# Side-chain replacements in a minibinder for cAMP receptor protein

The target was the cAMP receptor protein from Acidobacteriota.

Target sequence: MDEREVLRTVPIFSELSDEDISSLAHLALRKRYPKDTVVFFENEEGDFFFTILEGRIKVTILGDDGREVILSVLGPGDFFGEMALLDNEPRSATAIAVEESELLSLHRNDFQTVLNDNRSITSALIRVLSARLRRANHQISTLALLDVYGRVARVIVDMAREEGKRLRDGRIAFRRATHQEIANRIGTTRETVTRMLKDLERQGLIHVEGKEIVVQPDFEKVFD

Starting binder sequence: SERIRREGREIIAEVNATADRLAATLENGGSTQADDIQALKDLSTQGRKFIELVKAVEEERAQ

This is the structural model for those sequences.
Amino acid sequence: MDEREVLRTVPIFSELSDEDISSLAHLALRKRYPKDTVVFFENEEGDFFFTILEGRIKVTILGDDGREVILSVLGPGDFFGEMALLDNEPRSATAIAVEESELLSLHRNDFQTVLNDNRSITSALIRVLSARLRRANHQISTLALLDVYGRVARVIVDMAREEGKRLRDGRIAFRRATHQEIANRIGTTRETVTRMLKDLERQGLIHVEGKEIVVQPDFEKVFD
Amino acid sequence: SERIRREGREIIAEVNATADRLAATLENGGSTQADDIQALKDLSTQGRKFIELVKAVEEERAQ
């Protein structure tokens, strides 16, 4: 596949004229990144914009406890690394190849030229970044609530996996531990567990029948 | 806790409102290329605010 055909596989470039694609092909650089290679670190100065031709890139930050927090995982056709070029601040996150990947890169000056000359690219970037921001807001809404729901939900997922029995309609039923036992396990009060189980039932995510809890077979995906 | 959740919702609402205004500007078709580039810069700023909120949430969880 020649360079121009490769560029058209990237959605933000797909509507460019043949002349604009040819110009972009002269500016862009292709590079392979082995699995676990860091493309750039958080707080580095950033001079390149990237698109993914093949593979997967995770975007992460380091939490206070030294643990990695994954903000997103990106695949073919996605782009990243734009923030440092757009706002002239250091890299906001670390980007790492989670499998062998091939990336297409543009230097800062070339990226600015491409944006200035190609309204279609600028519009596509606005659309994608707006959608990413909306998804990120949904994620943080879940994280803001997860301090309570997430711990209770994890216990429910574990119990369904360990003790669950599949019902005729495909749902999973298991014997409920007492609310106090759940509270002790996750470091909260019995009253909080009671409230959270009621909230989960009101949302239709669980159903309580006597001393059993009944869940849908895919309920853990709702909590992920 | 509840303060972090409240502050998180407030920041999320502000970010959503910003994204909505910028998307509407793009769809109305009256913008210049310079306006569109500024919209990208504004989106980048909001993205950095999101990352700082994630750090704050994770910091509270680690305690």

All structures and binding effects here were predicted by a model, and experiments might show something different.

Round 1. The first replacement was A to L at position 19, and according to the prediction the variant bound better than the starting design. In the binder's first helix, A19 had only grazed target S130 and R134, whereas leucine reached far enough to pack against both. Filling this gap apparently outweighed the loss of a salt bridge between binder D20 and target R134. L19 was carried forward.

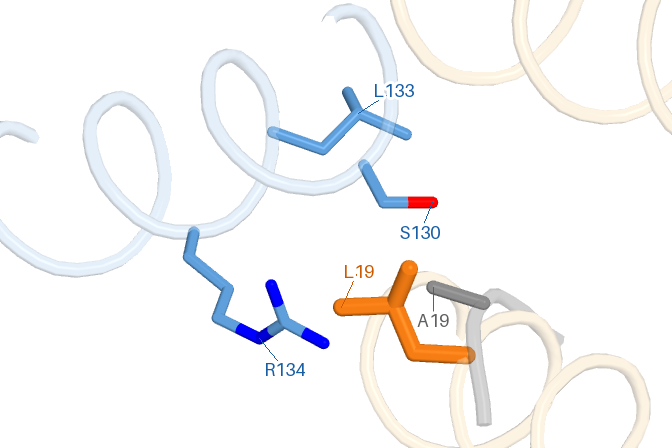
A to L at position 19, with the old side chain in gray, the new one in orange, and target S130, L133 and R134 in blue. The close-ups each come from a single predicted structure, whose polar contacts are dashed; some don't hold up in repeat predictions, and the text doesn't count them.

Round 2. The variant with L to F at position 43 and E to N at position 59 looked, as modelled, like a step backward from the best design so far. In the second helix, F43 kept the leucine's contacts with target I126, L129 and L133 and added S130. N59 exchanged a like-charge approach to target D64 for hydrogen bonds. Although binder Q33 lost its packing against target N116, these mostly favorable changes did not explain the result. Neither replacement was kept.

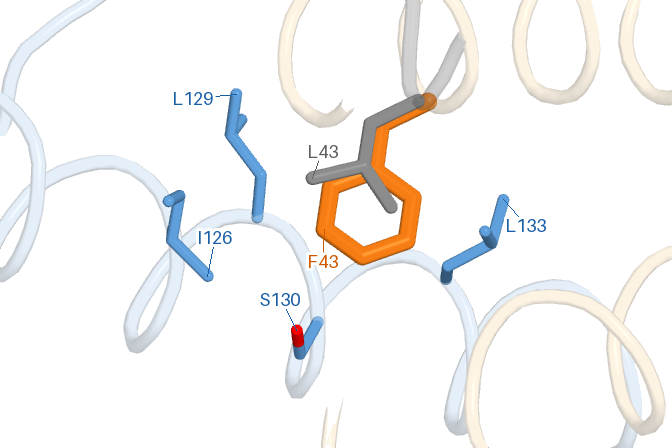
L to F at position 43, beside target I126, L129, S130 and L133.

Round 3. When L to K at position 43, E to K at position 58 and A to F at position 62 were made together, predicted binding fell sharply. The variant could not be placed reliably on the target, so its contacts were unknown. Binder L43 had lain against three hydrophobic target side chains, where burying a lysine charge would probably be costly, but the other two replacements could have contributed. All three were discarded.

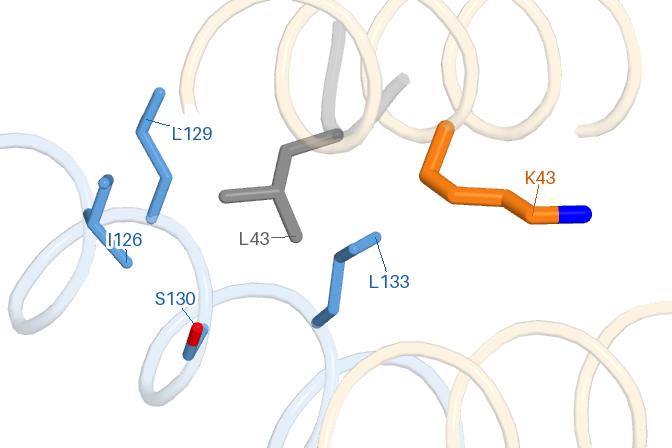
L to K at position 43, laid onto the earlier design's pose, with target I126, L129, S130 and L133.

Round 4. With I to L at position 11 and D to H at position 36, the variant was predicted to bind better than the best design so far. L11 met target I140 just as isoleucine had. D36 had formed a salt bridge with target R119 and touched I126, while H36 hydrogen-bonded to target R119 and T122 and packed against both, as well as S123 and I126. A ring offering both polar atoms and a broad face was the likelier source of the gain, though it was not tested alone. Both replacements were kept.

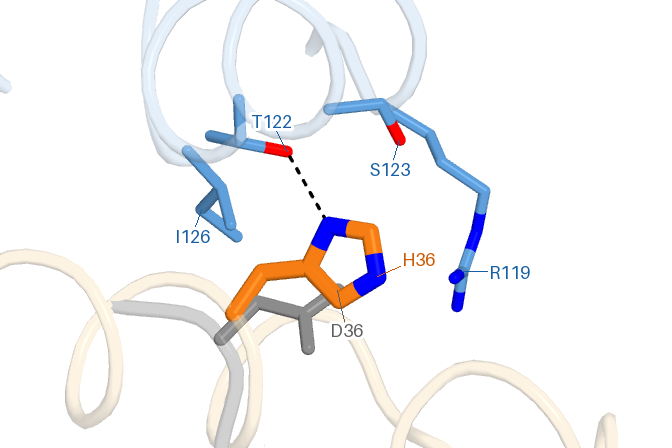
D to H at position 36, among target R119, T122, S123 and I126.

Round 5. The replacement of I to N at position 12 looked roughly neutral in the prediction. I12 had rested against target N137, I140 and S141, and asparagine gave up that packing for a hydrogen bond to N137. The polar contact may have about repaid the lost surface. I12 stayed.

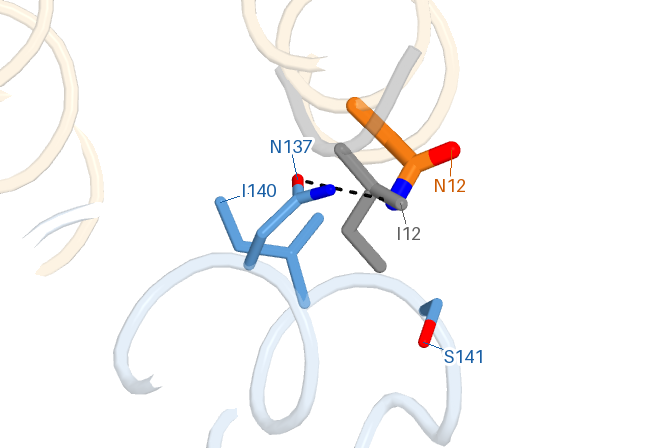
I to N at position 12, near target N137, I140 and S141.

Round 6. When V to A at position 15 was made, predicted binding stayed about level. Valine had touched target L133 and N137. Alanine kept only L133, which binder L19 now also reached. The valine's extra methyl groups thus seemed to contribute little, and the best design so far was unchanged.

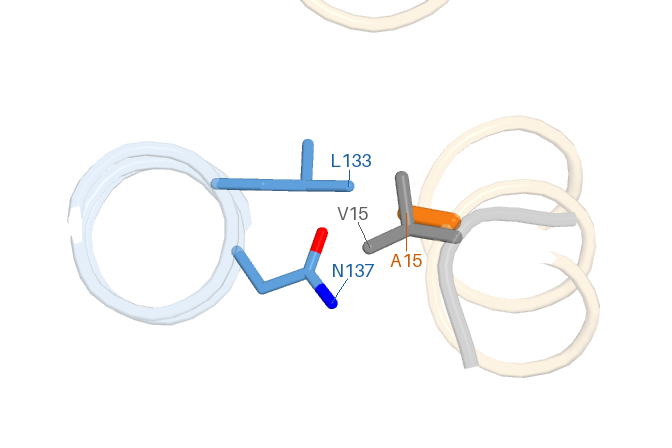
V to A at position 15, facing target L133 and N137.

Round 7. According to the prediction, L to F at position 53 gave better binding than the best design so far. In the second helix, leucine had contacted target I140 alone, while the larger ring spanned I140 and L143. Binder I51 also regained a contact with target S92. This single replacement probably worked by covering more of a hydrophobic face of the target helix, and F53 was carried forward.

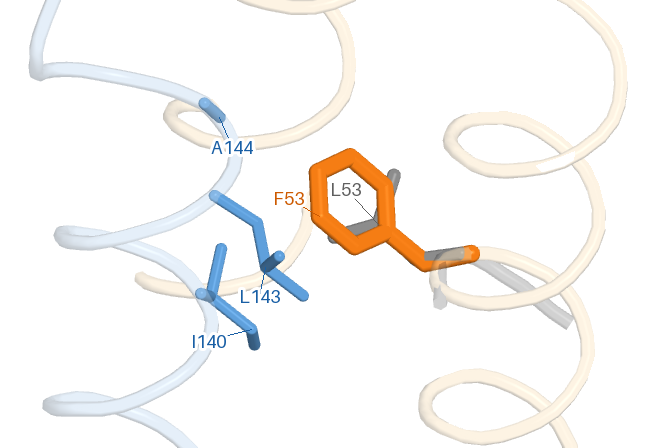
L to F at position 53, with target I140, L143 and A144.

Round 8. The pairing of I to R at position 12 with E to A at position 59 looked, as computed, about equal to the best design so far. R12 preserved packing against target N137 and I140, presumably through its long aliphatic stem, and hydrogen-bonded to S141. A59 removed the negative charge near target D64, along with most of that contact, and binder I51 lost touch with target S92. Gains and losses may have cancelled, and the pair was not adopted.

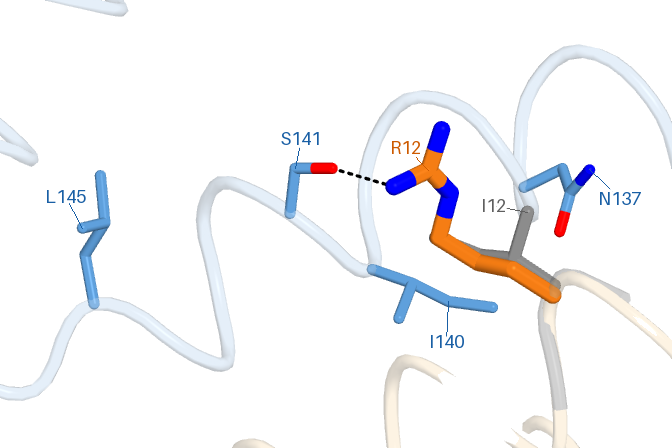
I to R at position 12, alongside target N137, I140, S141 and L145.

Round 9. When G to W at position 8, L to Q at position 43 and R to H at position 48 were combined, predicted binding dropped steeply. W8 added packing against target I140, S141 and A144, but binder F53 lost target L143. Q43 found hydrogen bonds to target S130 and the backbone of I126, yet brought a polar amide into a largely hydrophobic patch. H48 hydrogen-bonded to target D87 but lacked the arginine's salt bridge to it and its hydrogen bonds to the backbone of E89 and P90. Any of the three could have been responsible, and none was kept.

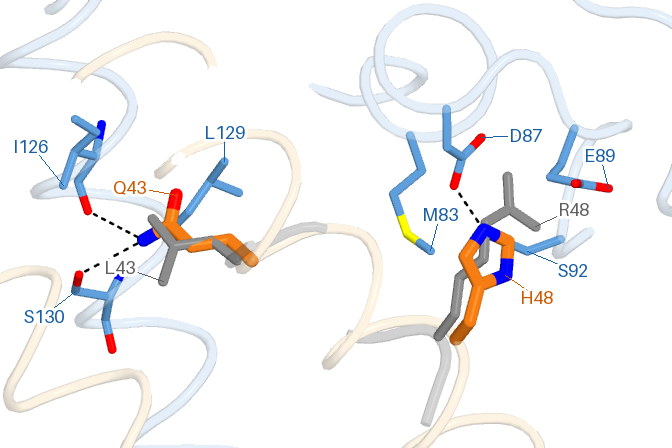
R to H at position 48 and L to Q at position 43, with target M83, D87, E89, S92, I126, L129 and S130.

Round 10. A variant carrying I to G at position 4, L to Y at position 26 and L to F at position 43 was predicted to bind far worse than the best design so far. G4 lost only marginal contacts with target L143 and A144, Y26 still met target I126, and F43 again added target S130. Binder I51 lost target M83, but the contacts hardly accounted for so large a fall. Glycine may have loosened the first helix, or tyrosine may have fitted poorly. The variant was set aside.

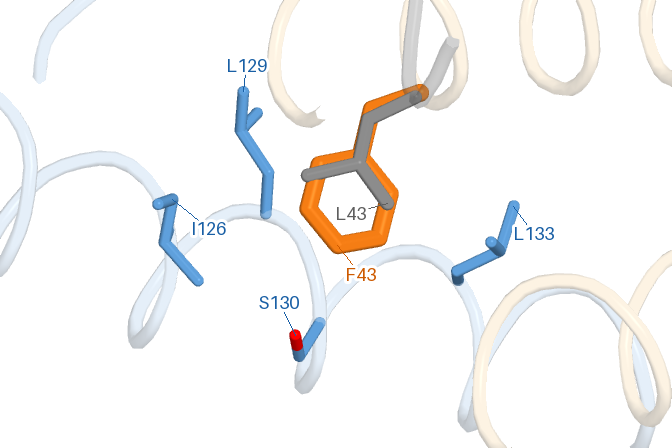
L to F at position 43, shown with target I126, L129, S130 and L133.

Round 11. The combination of V to N at position 15, L to A at position 22 and E to A at position 59 looked like an improvement in predicted binding. N15 retained the valine's packing against target L133 and N137 and added a hydrogen bond to N137. A22 only brushed the target, but nearby binder L19 gained contacts with target L133 and R134, and binder L26 with target S123, as though the helix had settled closer. A59 again removed the charge beside target D64, while binder S44 lost a hydrogen bond to target D87. No one replacement could be credited, and all three were carried forward.

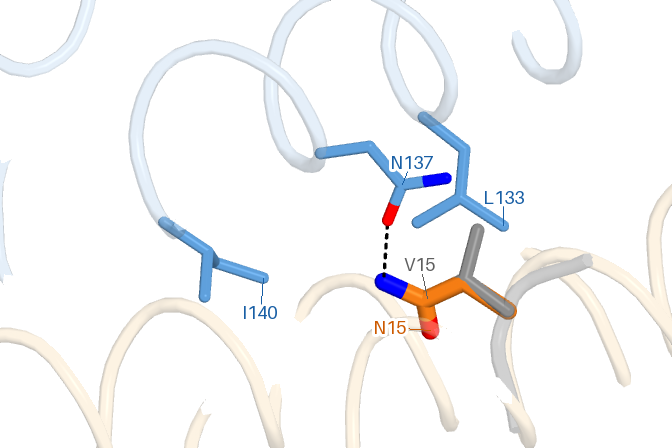
V to N at position 15, next to target L133, N137 and I140.

Round 12. When L to M at position 43 was made, predicted binding scarcely moved. Methionine kept the leucine's contacts with target I126 and L129 and extended to S130. One flexible hydrophobic side chain apparently served as well as the branched one, and L43 remained.

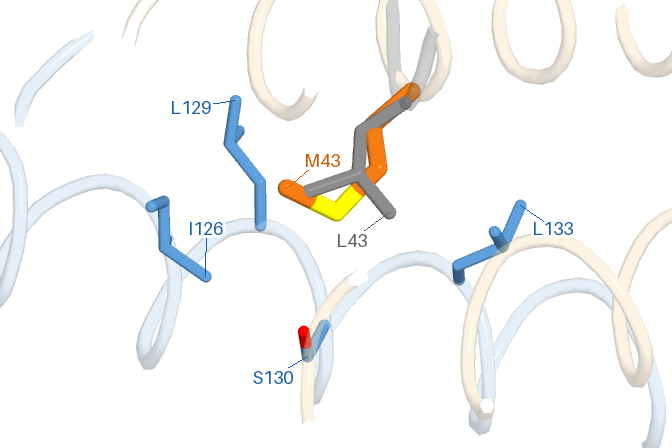
L to M at position 43, beside target I126, L129, S130 and L133.

Round 13. According to the prediction, the variant with only L to F at position 43 bound about as well as the best design so far. The ring added target S130 and L133 to the leucine's contacts without evident benefit, and it was not kept. This suggested that the losses in rounds 2 and 10 arose from the accompanying replacements, although the surrounding binder sequence had changed since then.

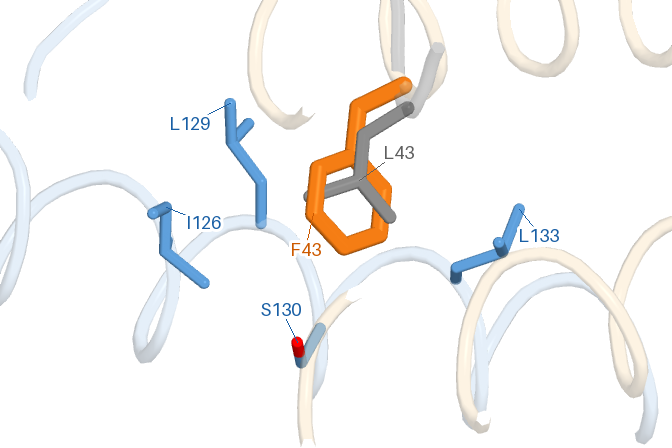
L to F at position 43, facing target I126, L129, S130 and L133.

Round 14. The variant with I to V at position 12 and R to L at position 61 looked essentially unchanged in modelled binding. The shorter V12 still reached target N137 and I140. R61 had made no steady contact, and L61 merely skimmed target L146. The interface was little altered, and neither replacement was retained.

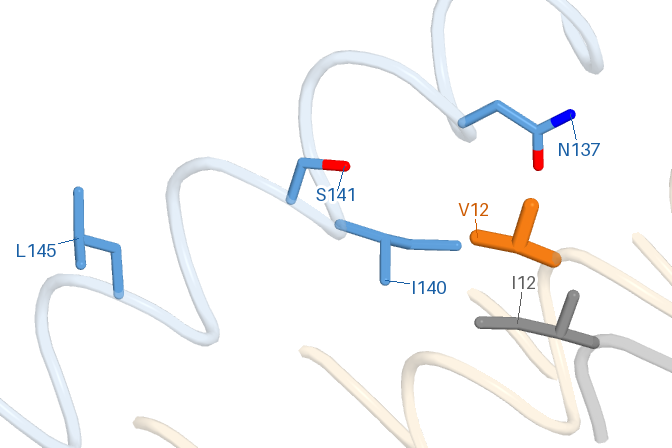
I to V at position 12, near target N137, I140, S141 and L145.

Round 15. When R to M at position 48 was made, predicted binding held about steady. R48 had formed a salt bridge with target D87, packed against E89 and S92, and hydrogen-bonded to the backbone of P90. Methionine instead lay against target M83, and binder S44 recovered its hydrogen bond to target D87. These contacts may have compensated, or the arginine's network may have been worth little once the cost of shedding water was paid. Either way, loss of that network alone seemed unlikely to explain round 9. R48 stayed.

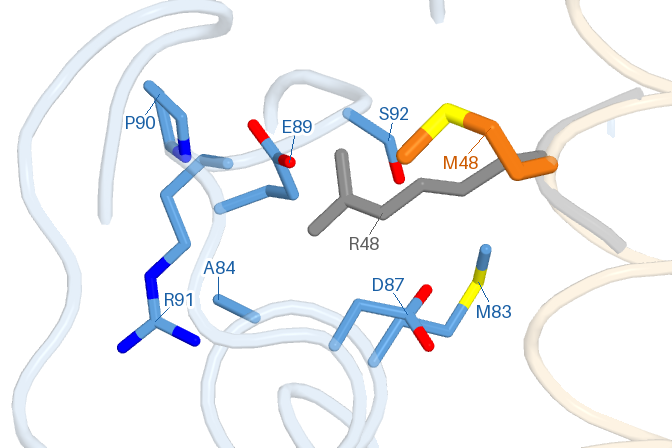
R to M at position 48, among target M83, D87, E89, P90 and S92.

The best design overall came from round 11 and was predicted to bind far better than the start, with a confidently modelled interface. It differed from the start by L11, N15, L19, A22, H36, F53 and A59.

Final binder sequence: SERIRREGRELIAENNATLDRAAATLENGGSTQADHIQALKDLSTQGRKFIEFVKAVEAERAQ

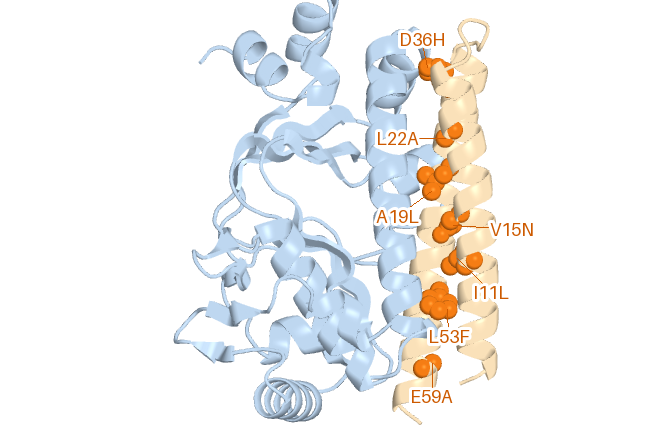
The whole final complex, with the target in pale blue, the binder in pale orange, and side chains that differ from the start as orange spheres.

The predictions favored a binder that covered the target's long helix with hydrophobic side chains. The clearest evidence came from leucine at binder position 19, against target S130, L133 and R134, and phenylalanine at 53, against target I140 and L143, each of which helped on its own. Polar residues that both packed and hydrogen-bonded also appeared in improved designs, though only in combinations: histidine at 36, by target R119 and T122, and asparagine at 15, by target N137. The same caution applied to leucine at 11 and alanine at 22 and 59. Binder Q33, L40, F50, I51 and K55 carried much of the remaining interface but were never varied.

Binder positions 12 and 48 tolerated quite different side chains, and position 43 accepted leucine, methionine or phenylalanine, so extra contacts there did not ensure stronger predicted binding. The predictions argued against lysine or glutamine at 43 and, more tentatively, against glycine at 4, tryptophan at 8, tyrosine at 26 and histidine at 48, although each was seen only alongside other replacements.